Improving a minibinder against a YCII-related protein from Leptospira

The surface that this binder covered on its target, a YCII-related domain-containing protein from Leptospira, consisted mostly of loops, with a stretch of helix beside them. It mixed nonpolar side chains with polar and charged ones.

Target sequence: MMKKYLFLSVGFEKPTQEIMQAWGKWFSSIKDRLADSGGHFAIGREVTRKGTIQLPLDLNSITGYIIVNAENMDQAEEIARNCPIITSLKIFEIMSAKG

Starting sequence of the 94-residue minibinder: NEEFRKLKKEAKSAIREMREIYEKLESGDLDPEEEEKLIYKFFGKFFDLLELFDQMNKVFDGSDEENEIFEEIEKDVEKAIRRSKFVNEILISR

In silico complex, binder last:
Amino acid sequence: MMKKYLFLSVGFEKPTQEIMQAWGKWFSSIKDRLADSGGHFAIGREVTRKGTIQLPLDLNSITGYIIVNAENMDQAEEIARNCPIITSLKIFEIMSAKG
Amino acid sequence: NEEFRKLKKEAKSAIREMREIYEKLESGDLDPEEEEKLIYKFFGKFFDLLELFDQMNKVFDGSDEENEIFEEIEKDVEKAIRRSKFVNEILISR
């Protein structure tokens, strides 16, 4: 039973050509598992009860996402460990209520 | 203000370069080495554009004039993000 996992990339740093090449190989190696090949985020805001906060673009920022099909969290984590990203990935299981 | 206008010019230049690279990649039939160089160059300019856009947002003065410029650049960034997905698909298909 395949489930969907949201990978959030953390950090903003311009990748080197070597990192870009490694990214391409990694994406290619998991292409059959990609539910969504993802995207990069630009400007972000956080809406709170006290008001809206402008989100920074720095090493702690959520900067992009992809969605991956995997059997379980352990498999999703293994896929993430092979990613050549320099900073980190946050992984969340997407809970589907219905189709 | 002068910093905002300088950043706008740099953002427009990056957007133009990215469009030109995108058009070459979309036309197809590039040798693999040239295609890879263009993909790398596209993403280099893409990350530059994202940083420029963030900088524009930080120095933005809230005037009607700068608001209109900022909204224009915002649309160009959105288009660049969509194009980056196409370019990334080329990379994945290799």

The binder's second helix lay across target Phe12, Lys14 and Pro15 in one loop, Gln17 and Met20 in the helix, and His40, Ala42, Ile43 and Leu57 in further loops. Its third helix reached target Gly24, Phe27, Leu34, Ser37 and Ile43.

All structures and changes in binding were computed, and none was checked by experiment. At each step a script made one or more swaps in the best design so far, called the parent, and the result was compared with that parent.

1. L91M replaced binder Leu91, which rested against target Gly24 from the third helix. Predicted binding was about the same, so the parent was kept. Methionine met the same glycine. Because glycine has no side chain, it leaves a shallow patch on a helix, which either nonpolar residue could probably cover.

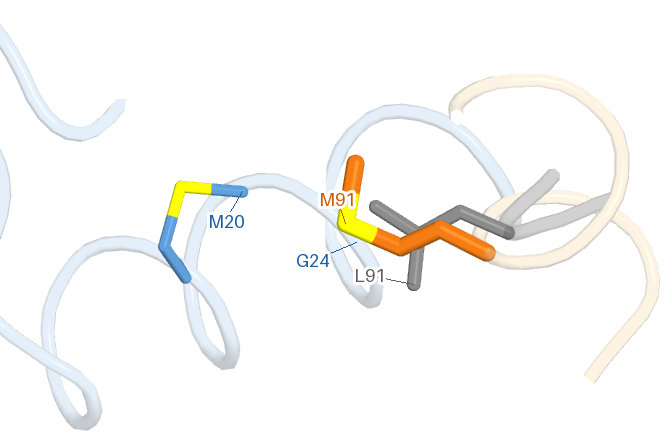
Close-up of L91M near target Met20 and Gly24, with the old side chain in gray, the new one in orange and target residues in blue. These views use one predicted model apiece and draw its polar contacts as dashes; the text goes by what most predictions agree on, which may be fewer bonds.

2. D54H changed binder Asp54, a second-helix residue that lay against target Leu57. The variant was predicted to bind more tightly and became the parent. His54 kept the Leu57 contact, added target Pro56 and formed a hydrogen bond to the backbone of target Ala42. Elsewhere, binder Phe47 lost touch with target Lys14, and binder Glu89 lost its hydrogen bond to target Ser37. Histidine probably suited this spot because its ring can lie against nonpolar side chains while a ring nitrogen bonds to the backbone.

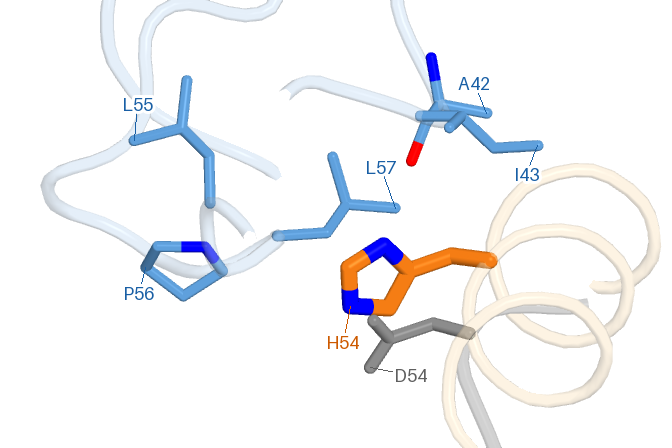
D54H is shown with target Ala42, Ile43, Pro56 and Leu57.

3. L91M was made again, now in the His54 parent, where binder Leu91 still touched target Gly24. By the model, the design was about as likely to bind as before, and the swap was dropped. Methionine again reproduced the leucine's contact without adding another.

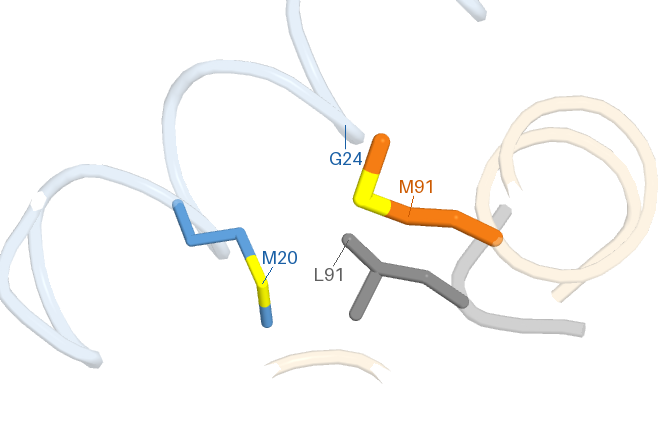
L91M is shown beside target Met20 and Gly24.

4. F46T put a small polar residue in place of binder Phe46, whose ring leaned on target His40. Predicted binding hardly moved, and the parent stayed. Thr46 made no lasting contact, but binder Phe47 regained target Lys14 and binder Leu91 reached target Gln21. Either the ring at 46 contributed little, or these gains offset its loss.

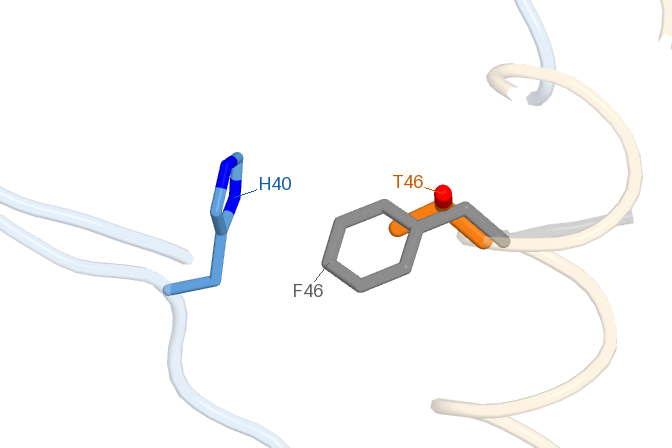
F46T is shown next to target His40.

5. D48E/L91A altered binder Asp48, which formed a salt bridge with target Lys14, and binder Leu91, which covered target Gly24. This design was predicted to bind more weakly and was set aside. Neither new residue held a steady contact with the target. Glutamate kept the charge, but its extra length may have misplaced it, while alanine was probably too short to reach the helix. The cost could not be divided between the two swaps.

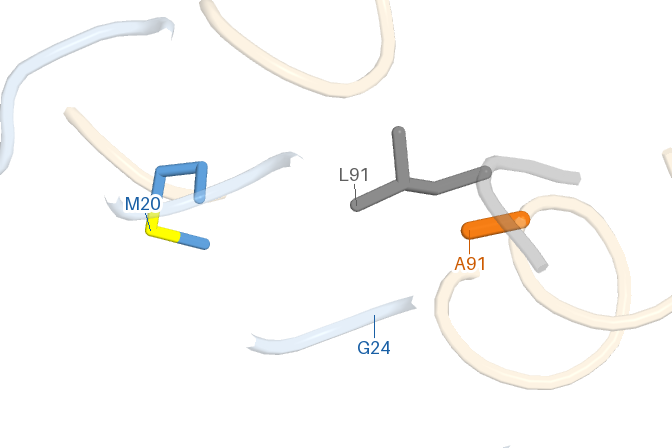
L91A is shown with target Met20 and Gly24.

6. N57S shortened binder Asn57, which sat against target Ile43. The model found binding essentially unchanged, so asparagine remained. Serine still touched Ile43, suggesting that this contact did not need the longer amide side chain.

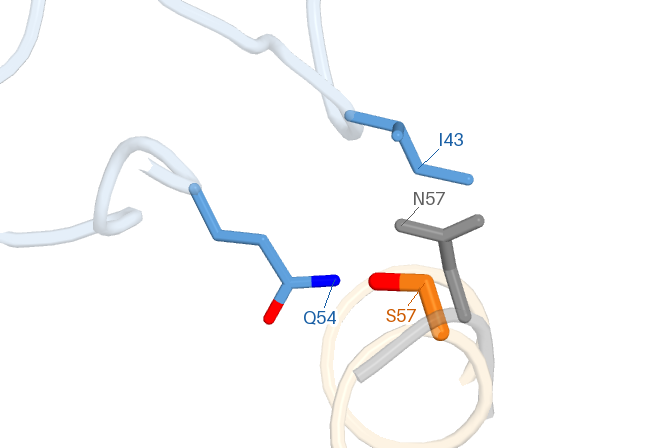
N57S is shown with target Ile43 and Gln54.

7. H54L/K58T replaced binder His54, which bonded to the backbone of target Ala42 and touched Pro56 and Leu57, along with binder Lys58, which had no steady partner on the target. By the model, the variant was far less likely to bind, and it was discarded. It could not be placed on the target with confidence, so no new contacts could be read. Leucine's side chain cannot form a hydrogen bond, a plausible cause, although this step alone could not exclude an effect of K58T.

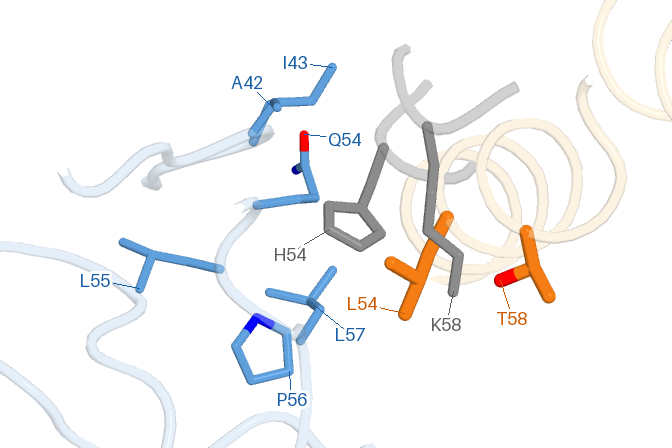
H54L/K58T is shown with target Ala42, Ile43 and Gln54 through Leu57.

8. L50H/H54V changed binder Leu50, which nestled among target Phe12, His40 and Ala42, and binder His54, the partner of target Ala42, Pro56 and Leu57. Much weaker binding was predicted, and neither swap was kept. Again the model gave no reliable arrangement of the complex. A polar ring may have fitted poorly in the leucine's place, and valine could not supply the histidine's hydrogen bond, but their separate effects were unknown.

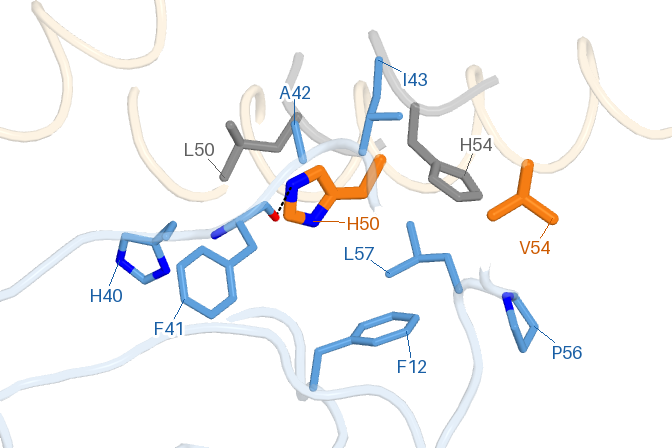
L50H/H54V is shown with target Phe12, His40, Ala42, Pro56 and Leu57.

9. Y40F removed the hydroxyl from binder Tyr40, which lay along target Gln17, Met20 and Gln21 and was hydrogen-bonded to Gln21. The model predicted tighter binding, making this the new parent. Phe40 touched target Thr16, Gln17 and Met20. Binder Glu36 now met target Gln21, binder Ile39 met target Met20, and binder Phe47 regained target Lys14. Without the hydroxyl, the ring may have settled in a way that let its neighbors approach, outweighing the lost hydrogen bond.

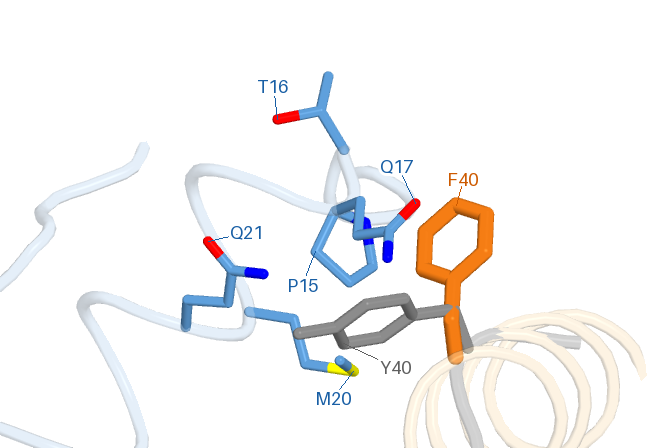
Y40F is shown with target Thr16, Gln17, Met20 and Gln21.

10. D48N took the charge off binder Asp48, the salt-bridge partner of target Lys14. The result was less likely to bind, by the model, so aspartate stayed. Asn48 had no stable contact, and binder Glu36, Ile39 and Phe47 lost their contacts with target Gln21, Met20 and Trp23, respectively. Since asparagine is nearly the size of aspartate, the missing charge was the likely cause. Glutamate had also lost the bridge in step 5, suggesting that length mattered too.

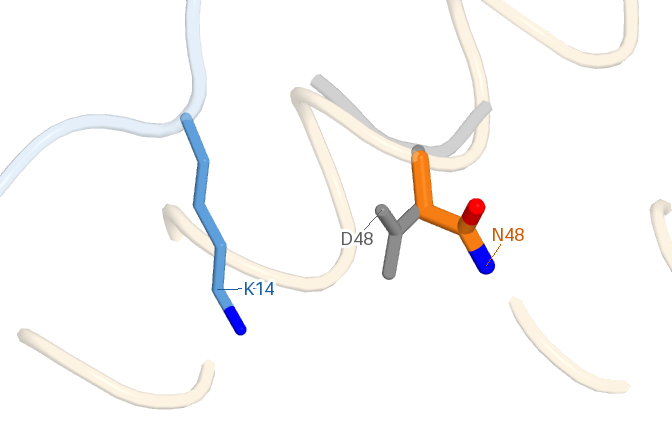
D48N is shown beside target Lys14.

11. F43Y added a hydroxyl to binder Phe43, which pressed on target Met20. The variant was predicted to bind about as tightly as the parent and was not carried forward. Tyrosine kept the Met20 contact, and its hydroxyl apparently found nothing useful to bond with.

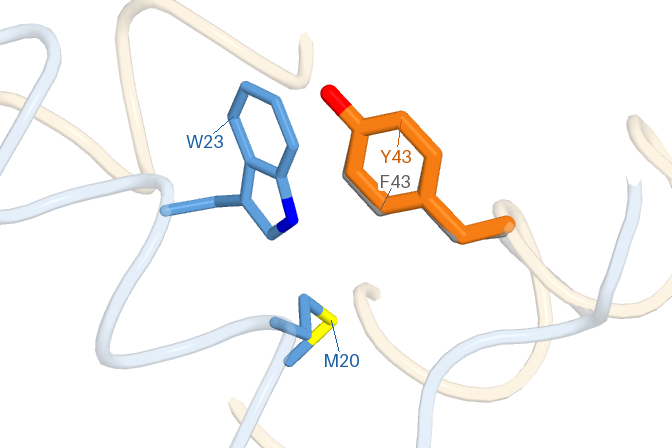
F43Y is shown with target Met20 and Trp23.

12. F43M/H54Y exchanged binder Phe43, on target Met20, and binder His54, on target Ala42, Pro56 and Leu57. Predicted binding was weaker, and the parent was retained. Met43 still touched Met20, and Tyr54 still lay against Pro56 and Leu57, but the bond to the Ala42 backbone was gone. Binder Ile39, Phe47 and Phe70 also parted from target Met20, Glu13 and Ile43, respectively. The lost hydrogen bond was a reasonable suspect, though F43M may have shared the blame.

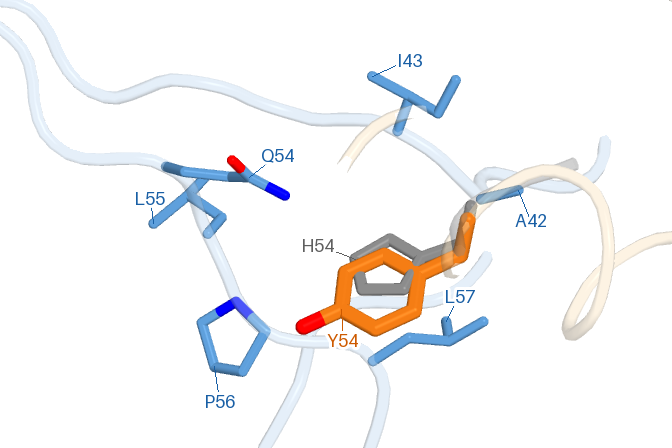
H54Y is shown with target Ala42, Ile43, Pro56 and Leu57.

13. L91N placed a polar amide where binder Leu91 touched target Met20 and Gly24. The design was predicted to bind far more weakly and was dropped. Asn91 made no persistent contact, and the whole binder sat differently on the target. Given that methionine had been tolerated, a sizable nonpolar side chain here probably helped hold the third helix in place.

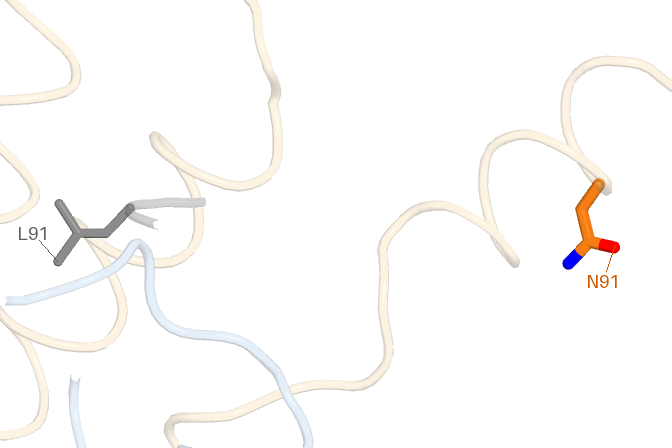
L91N is shown with the parent superimposed on the variant's pose.

14. I81Q/N88T changed two residues of the binder's third helix: Ile81, which had no steady contact, and Asn88, which only grazed target Phe27. By the model, this design was more likely to bind, and it became the parent. Gln81 lay against target Gly39 and hydrogen-bonded to the backbone of target His40, while Thr88 still just brushed Phe27. Binder Lys85 gained a hydrogen bond to the backbone of target Gly38, and binder Phe47 met target His40, although binder Leu91 left target Met20. The new bonds to the loop offered a likely explanation, but neither swap was tested alone.

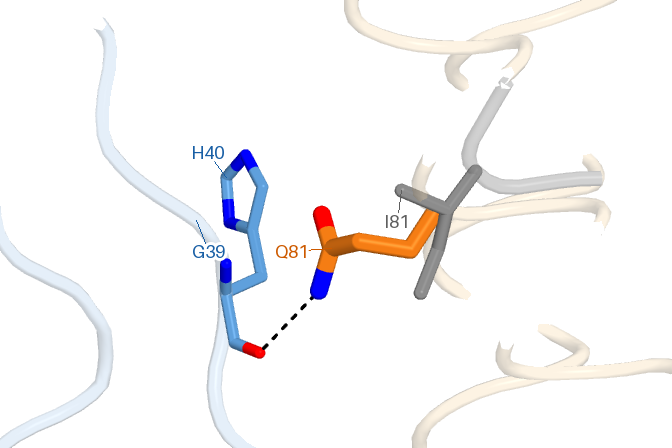
I81Q is shown with target Gly39 and His40.

15. H54L, this time by itself, replaced the binder histidine that engaged target Ala42, Pro56 and Leu57. The model predicted far weaker binding, so His54 stayed. Leu54 made only glancing contact with Leu57. Binder Ile39, Phe70 and Gln81 drew away from target Met20, Ile43 and Gly39, respectively, although binder Glu89 recovered its hydrogen bond to target Ser37. This isolated swap suggested that nonpolar bulk could not stand in for the histidine's flat ring and backbone bond.

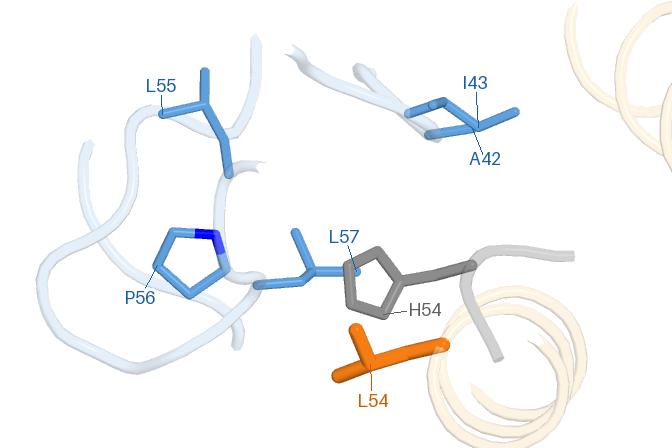
H54L is shown with target Ala42, Ile43, Pro56 and Leu57.

16. I39F enlarged binder Ile39, which touched target Met20 from the second helix. There was no clear change in predicted binding, and isoleucine was kept. Phe39 had no steady contact, so this position probably mattered little, perhaps because binder Phe40 and Phe43 already covered Met20.

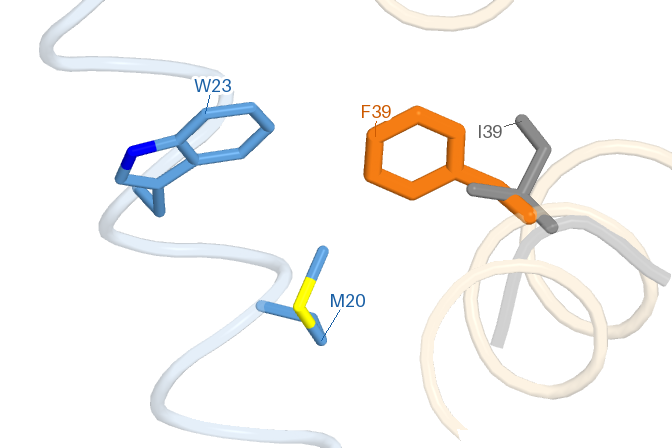
I39F is shown with target Met20 and Trp23.

The best design was the one from step 14, carrying Y40F/D54H/I81Q/N88T. It was predicted to bind far more tightly than the starting design, though the model was only moderately confident of its interface.

Final sequence: NEEFRKLKKEAKSAIREMREIYEKLESGDLDPEEEEKLIFKFFGKFFDLLELFHQMNKVFDGSDEENEIFEEIEKDVEKAQRRSKFVTEILISR

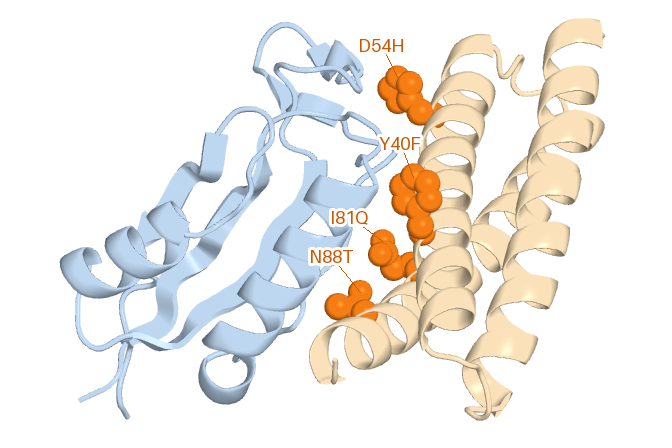
The whole final complex is shown with the target in pale blue, the binder in pale orange and side chains that differ from the start as orange spheres.

On this target, the predictions favored a binder that combined nonpolar coverage with hydrogen bonds to loop backbone. The clearest preferences were histidine at binder position 54, bonded to target Ala42 beside Pro56 and Leu57; aspartate at 48, paired with target Lys14; and leucine or methionine at 91, over target Gly24. Phenylalanine was preferred to tyrosine at binder position 40. Binder Gln81 and Thr88 were favored as a pair, with the glutamine reaching the backbone of target His40.

Binder Phe47 and Leu50 covered the area around target Phe12 and His40, binder Phe53 and Phe70 covered target Ile43, and binder Ile92 covered target Phe27, though none of these was varied alone. Binder positions 39, 43, 46 and 57 each tolerated a swap without benefit. The predictions argued against leucine at 54, a neutral amide at 48 and a small polar residue at 91, and every design that gave up His54 fared worse than its parent.